Q: The target is a DNA-binding MarR family transcriptional regulator from Sphingorhabdus.

Target sequence: MGLNDDQTEESSRAFNEALKRIFEFQESSDVQIVRKEGELLFLIKQEPRQPVKYYMNKSGMSARWFNEILKQLIASDLVIQEQCSEDSRRRLLR

Starting minibinder: MTKEEIREKYKKLLEEAKELFKELKKAMERALEAHKKGGGSIDPSTKELMEEFRKITPEDIEEKFEEELEKALEENS

Structure prediction before any mutation:
């Protein structure tokens, strides 16, 4: 019997994979069920501490739309914007 | 594409969507159950994401697909 941490981690990974399948379905079917806020949050959680521009490009949203959604996620305390230690002009999201 | 083909397309898409969300909710419930038993931690961002998806019901999915079907039928009328 493994630790309960292993069961929680395995189940959390299964949740993330199931959600990824839903996003793939949305792209192929052209039916939007999950709002863009949820999609962006998942993108940031999947690969944290990348530059803001990285997520903007990967999201496929316009800069205006992306910034509006990102502002909402930060205001809800779901996303944190931090300065890059190597370049203070760059912001990272987690 | 005929109206009959459009209706069948969206019926299949709805069935697929329902199965995907059943799998999602099943995985979410397992993760939340394991966390409540004190066996591990769920990242706060992941937990908030789970809370967001808990609100989506099968009825919400059906309503969305009815809207999309109506749009598709109008575009082909």
């Amino acid at each position: 019997m493994g630790l309960n941490d292993d069961q929680t981690e395995e189940s959390s990974r299964a949740f993330n994979e199931a959600l990824k399948r839903i996003f793939e379905f949305q792209e192929s079917s052209d039916v939007q069920i999950v709002r863009k806020e949820g999609e962006l949050l998942f993108l940031i959680k999947q690969e944290p501490r990348q530059p803001v521009k990285y997520y903007m490009n990967k999201s496929g949203m316009s800069a205006r739309w992306f910034n509006e959604i990102l502002k909402q996620l930060i205001a809800s305390d779901l996303v944190i914007q931090e300065q890059c230690s190597e370049d203070s002009r760059r912001r990272l999201l987690r | 594409m005929t109206k009959e083909e459009i209706r069948e397309k969206y019926k299949k898409l709805l069935e697929e969507a329902k199965e995907l969300f059943k799998e999602l909710k099943k995985a979410m419930e397992r993760a939340l159950e394991a966390h409540k038993k004190g066996g591990g931690s769920i990242d706060p961002s992941t937990k908030e994401l789970m809370e967001e998806f808990r609100k989506i019901t099968p009825e919400d999915i059906e309503e969305k697909f009815e809207e999309e079907l109506e749009k598709a039928l109008e575009e082909n009328s």

A: All structures and effects on binding here are computed, reflecting a model's assessment of the interface rather than any measurement.

Q: Up, down or flat: how does M28L affect predicted binding?

A: Flat. In the binder's first helix, leucine rests against the target's Phe15 just as methionine does, so either hydrophobic side chain seems to serve. The starting design remains the baseline.

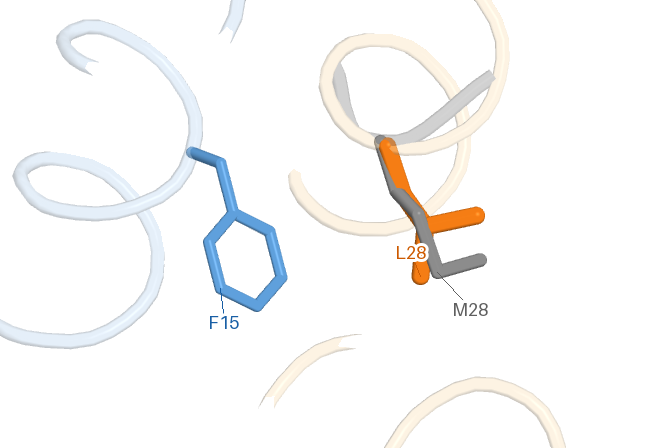
M28L beside the target's Phe15, with the old side chain gray, the new one orange and target residues blue. The close-ups each come from a single predicted structure, whose polar contacts are dashed; the text follows the consensus of the predictions, so the two can differ.

Q: How does F53W compare with the baseline?

A: It probably outperforms it, and becomes the new baseline. Phe53, in the binder's second helix, touches the target's Leu19 and Val34. Tryptophan keeps both and reaches Phe15 and Phe42, suggesting that its larger ring fills this hydrophobic patch more fully. The binder's Ile56 also picks up the target's Ile33.

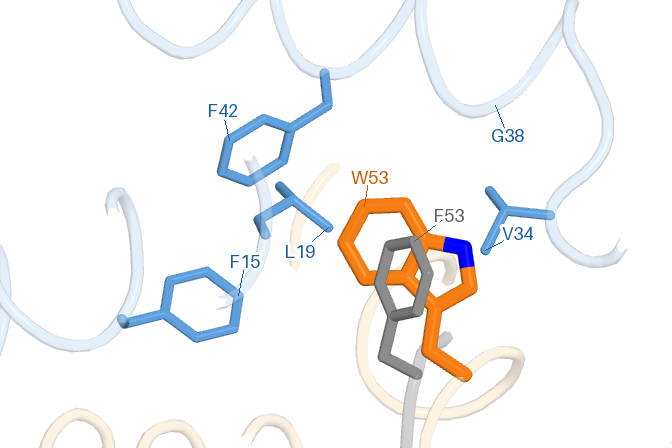
F53W with the target's Phe15, Leu19, Val34, Gly38 and Phe42.

Q: Is predicted binding impaired by E52I?

A: Yes, severely, so the edit is dropped. Glu52, in the binder's second helix, forms a salt bridge with the target's Arg35, while isoleucine finds no steady partner. The binder's Ile56 and Ile61 also lose the target's Ile33. In this setting, the charge pair may help hold that region in place.

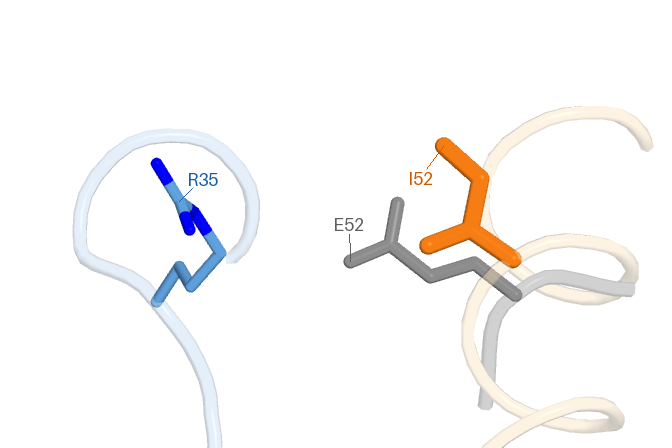
E52I beside the target's Arg35.

Q: Would L13I/L20M/R30S/A34Y be expected to make binding worse or better?

A: Much worse, and the baseline stays. All these edits lie in the binder's first helix. In the baseline, Leu13 meets the target's Phe25 and Ser29, Leu20 meets Arg21 and Phe25, Arg30 grazes Ser11, and Ala34 sits against Thr8 with a backbone hydrogen bond. The mutant cannot be placed reliably on the target, leaving the cause unresolved.

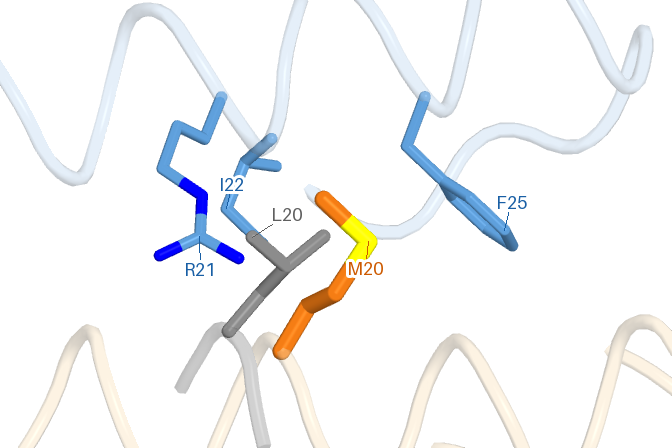
L20M with the target's Arg21, Ile22 and Phe25.

Q: In which direction does A31Y/I61T move predicted binding?

A: Downward, so neither edit is kept. In the binder's first helix, Ala31 touches only the target's Ser11. Tyrosine adds Ser12, Phe15 and a hydrogen bond to Gln46. In the third helix, however, threonine gives up Ile61's contact with the target's Ile33. Losing that hydrophobic packing may outweigh the additions, though the edits cannot be judged separately.

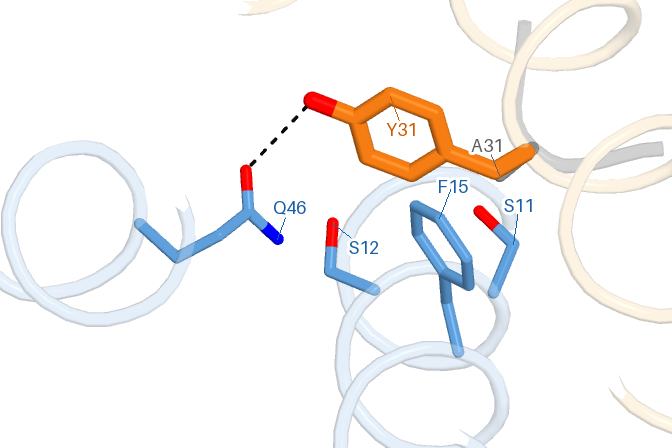
A31Y with the target's Ser11, Ser12, Phe15 and Gln46.

Q: Is predicted binding up, down or flat with A31I/F65P?

A: Sharply down, and the mutant is discarded. No dependable bound arrangement emerges. In the baseline, the binder's Ala31 touches the target's Ser11, and Phe65, in the third helix, covers the target's Phe25, Val31 and Ile33. Proline removes that ring and tends to break helices, making it a plausible but unproven cause.

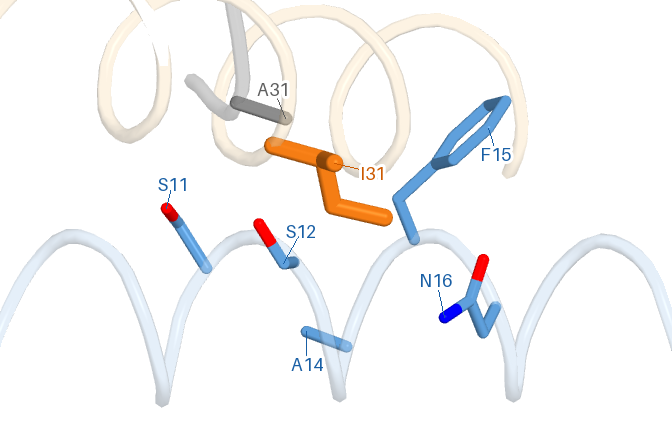
A31I, overlaid on the earlier design's pose, with the target's Ser11, Ser12, Ala14, Phe15 and Asn16.

Q: How does L24V measure up to the baseline?

A: It probably underperforms, so leucine stays. At this first-helix position, both side chains touch the target's Phe15, Ala18, Leu19 and Ile22. Valine is shorter and less suited to helices, so it may fit less snugly. Surrounding contacts shift too, with the binder's Trp53 losing the target's Phe42.

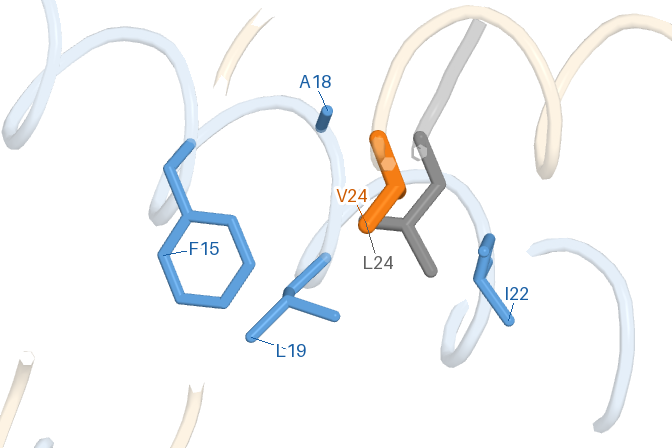
L24V among the target's Phe15, Ala18, Leu19 and Ile22.

Q: Does L13F/E52Q/I56W/I61R impair predicted binding?

A: Yes, heavily, and the baseline holds. The edits replace the binder's Leu13, which lies against the target's Phe25 and Ser29, neutralize Glu52 opposite the target's Arg35, and put bulk or charge where the binder's loop residue Ile56 and third-helix Ile61 meet Ile33. Any of these could matter, but the modelled placement is too uncertain to say which.

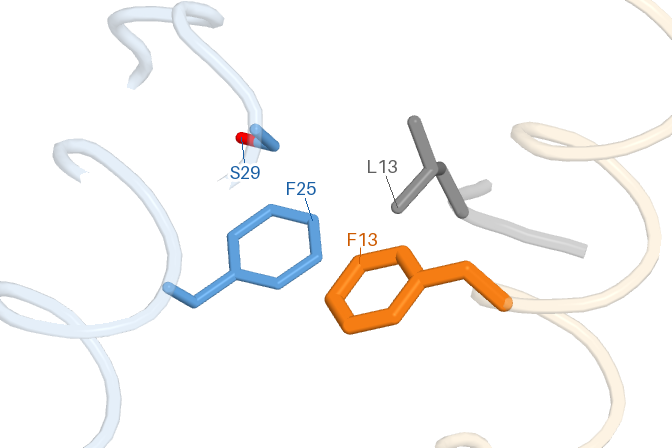
L13F, overlaid on the earlier design's pose, with the target's Phe25 and Ser29.

Q: Would A31Q/S45L make modelled binding worse or better?

A: Worse, so both edits are left behind. Glutamine at binder position 31 keeps alanine's contact with the target's Ser11, reaches Phe15 and hydrogen-bonds to Ser12. In the second helix, leucine presses against the target's Leu41, Lys45 and Leu78, which serine only brushes. Meanwhile, the binder's Leu49 and Trp53 both lose the target's Phe42, so the added bulk may disturb more valuable packing.

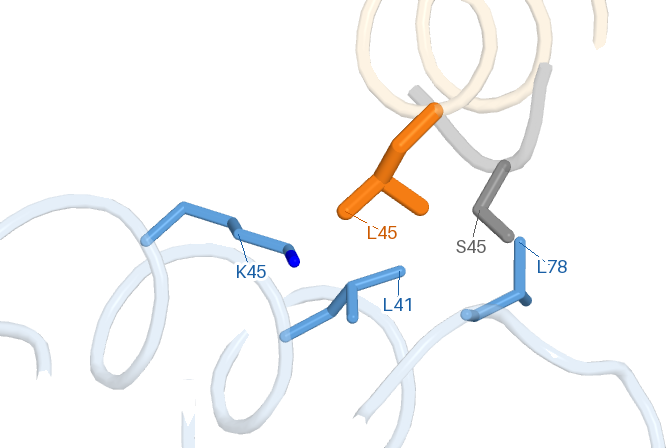
S45L with the target's Leu41, Lys45 and Leu78.

Q: Which way does predicted binding go with A31K/G38N?

A: Upward, and this mutant becomes the baseline. Lysine at binder position 31 trades alanine's contact with the target's Ser11 for a hydrogen bond to Ser12 and packing against Phe15. Near the end of the same helix, Gly38 has no steady partner, whereas asparagine hydrogen-bonds to the target's Thr8 and the backbone of Asn4. Polar side chains appear to suit this polar stretch, though the credit belongs to the pair.

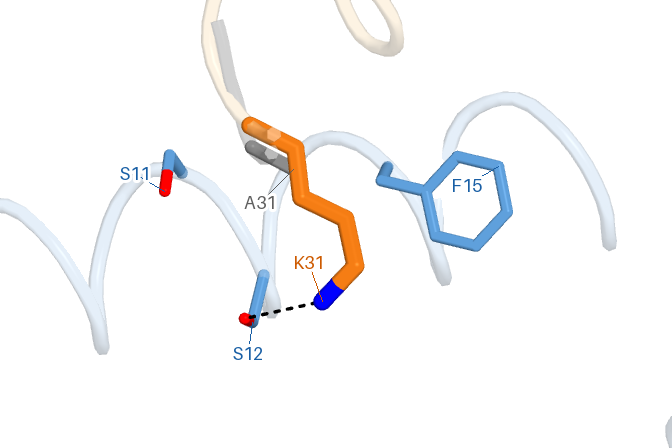
A31K with the target's Ser11, Ser12 and Phe15.

Q: Up, down or flat for predicted binding with A27R/H35S/L49Y/E68I?

A: Far down, and none is adopted. In the binder's first helix, arginine at 27 adds the target's Ala14 to alanine's Phe15 contact, while serine at 35 loses histidine's contact with Thr8. Tyrosine at binder position 49 keeps the target's Leu41 and Phe42 but loses Gly38, and isoleucine at 68 touches Val31 as glutamate does. The larger residues may fit poorly, but these modest shifts do not explain so large a drop.

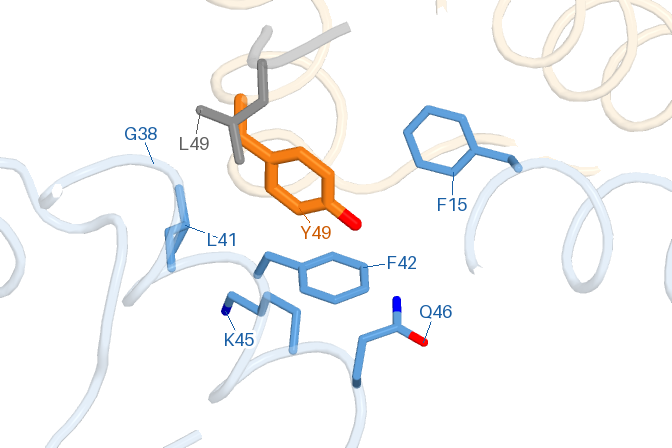
L49Y with the target's Phe15, Gly38, Leu41, Phe42, Lys45 and Gln46.

Q: How does S45A/L49I fare against the baseline?

A: It probably falls short, and is set aside. Both edits are in the binder's second helix. Alanine at 45 keeps the target's Leu41 but swaps Lys45 for Leu78. Isoleucine at 49 retains leucine's partners, the target's Gly38, Leu41 and Phe42. Its branching near the backbone may alter the fit, but the contacts offer no clear explanation.

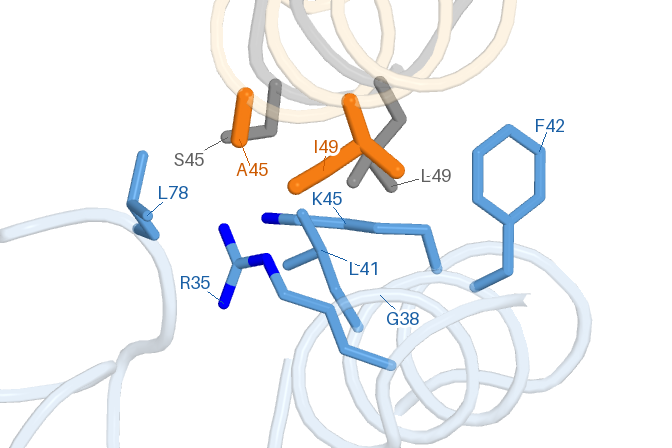
S45A/L49I with the target's Arg35, Gly38, Leu41, Phe42, Lys45 and Leu78.

Q: Is binding expected to suffer with T46W/L49I?

A: Yes, greatly, so the baseline is unchanged. Thr46, in the binder's second helix, only skims the target's Phe15 and Lys45. Tryptophan packs against both, plus Leu19 and Phe42, while isoleucine at binder position 49 loses Phe42. The binder's Leu20 and Phe21 also lose the target's Ile22 and Val34, respectively. The big ring may wedge the surfaces apart, although L49I could contribute.

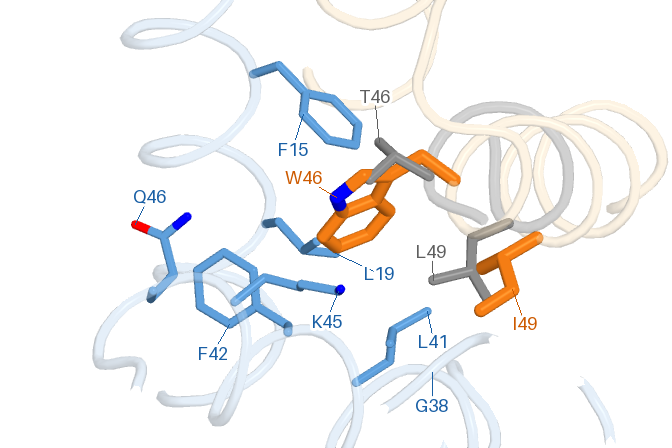
T46W/L49I with the target's Phe15, Leu19, Gly38, Leu41, Phe42, Lys45 and Gln46.

Q: Would K31I/A34L leave predicted binding worse or better?

A: Worse, and neither edit carries forward. Isoleucine at binder position 31 touches the target's Ser11, Ser12 and Phe15 but cannot make lysine's hydrogen bond to Ser12. Leucine at 34 leans on the target's Gln7, which alanine scarcely reaches. The binder's His35 loses the target's Thr8, and Asn38 loses its hydrogen bond to Asn4, suggesting that these hydrophobic replacements unsettle the polar contacts.

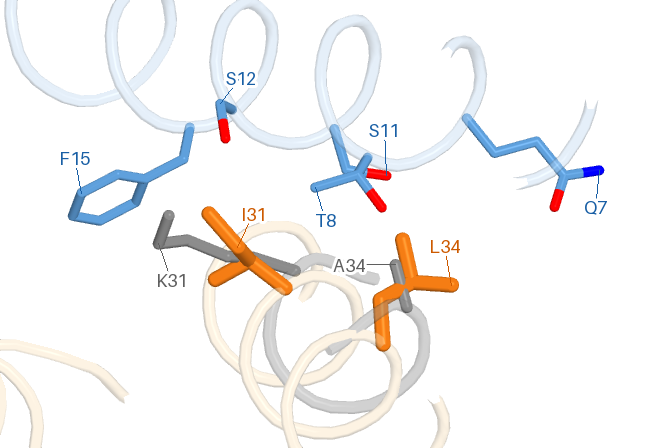
K31I/A34L with the target's Gln7, Thr8, Ser11, Ser12 and Phe15.

Q: In which direction does A17G/H35Y/E52I/W53I shift predicted binding?

A: Upward, making this the new baseline. In the binder's first helix, glycine at 17 loosens alanine's contact with the target's Phe25, while tyrosine at 35 keeps histidine's Thr8 contact and adds a hydrogen bond to Ser12. In the second helix, isoleucine at 52 replaces the salt bridge with packing against the target's Arg35 and Glu37. Isoleucine at 53 retains only Phe15 among tryptophan's partners.

E52I alone is strongly unfavorable in the earlier design, so its effect seems to depend on context. A smaller neighbor at 53 may let it settle against the target, but no single edit can be credited.

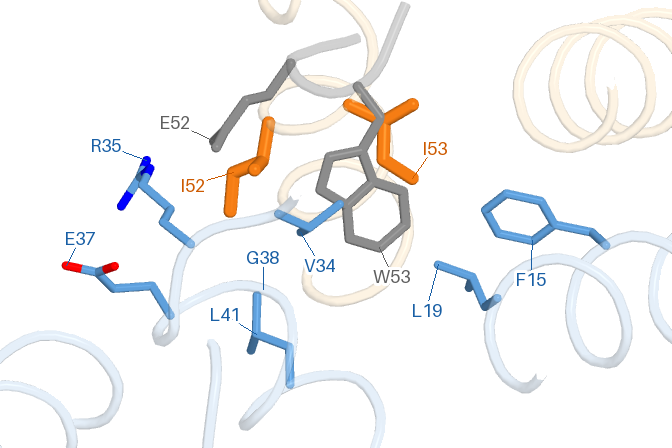
E52I/W53I with the target's Phe15, Leu19, Val34, Arg35, Glu37, Gly38 and Leu41.

Q: Does K31H send predicted binding up, down or leave it flat?

A: It stays flat, so lysine remains. Both binder residues lie against the target's Ser11, Ser12 and Phe15. Histidine hydrogen-bonds to Ser11 and the backbone of Ser12, while the binder's Tyr35 loses its bond to Ser12. One polar arrangement apparently substitutes for another.

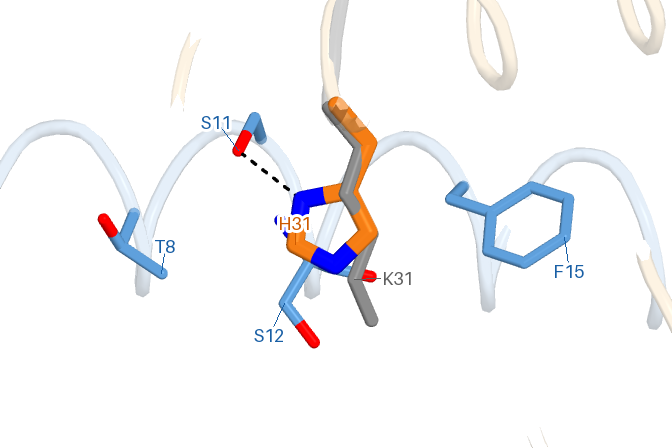
K31H with the target's Thr8, Ser11, Ser12 and Phe15.

Q: Which design comes out best overall?

A: The one carrying A17G/A31K/H35Y/G38N/E52I/F53I relative to the start. It is predicted to bind far better than the starting design, with a confidently modelled interface.

Final sequence: MTKEEIREKYKKLLEEGKELFKELKKAMERKLEAYKKNGGSIDPSTKELMEIIRKITPEDIEEKFEEELEKALEENS

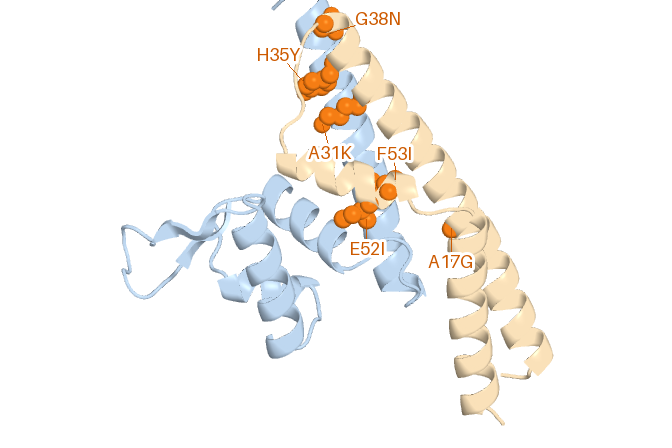
The final complex, with the target pale blue, the binder pale orange and side chains that differ from the start as orange spheres.

Q: What does this target want from a binder?

A: The predictions favor a well-fitted hydrophobic core. The binder's Leu24, Met28 and Ile53 gather around the target's Phe15, with leucine preferred over valine at 24 and matching methionine at 28. The binder's Leu49 meets the target's Leu19, Gly38 and Phe42. Binder residues Leu13, Leu20, Phe21, Ile56, Ile61 and Phe65 cover the patch around the target's Ile22, Phe25 and Ile33.

Opposite the target's Asn4, Thr8 and Ser12, the predictions favor hydrogen-bonding side chains: lysine or histidine at binder position 31, alongside Tyr35 and Asn38. Binder positions 52 and 53 are best chosen together, since glutamate with tryptophan and paired isoleucines each appear in improved designs, while isoleucine beside tryptophan fares badly.

The predictions discourage proline at binder position 65, added bulk at 34, 45 or 46, and replacing Leu49 or Ile61, though all that evidence comes from combined edits. They also caution against adding contacts at the expense of the existing fit.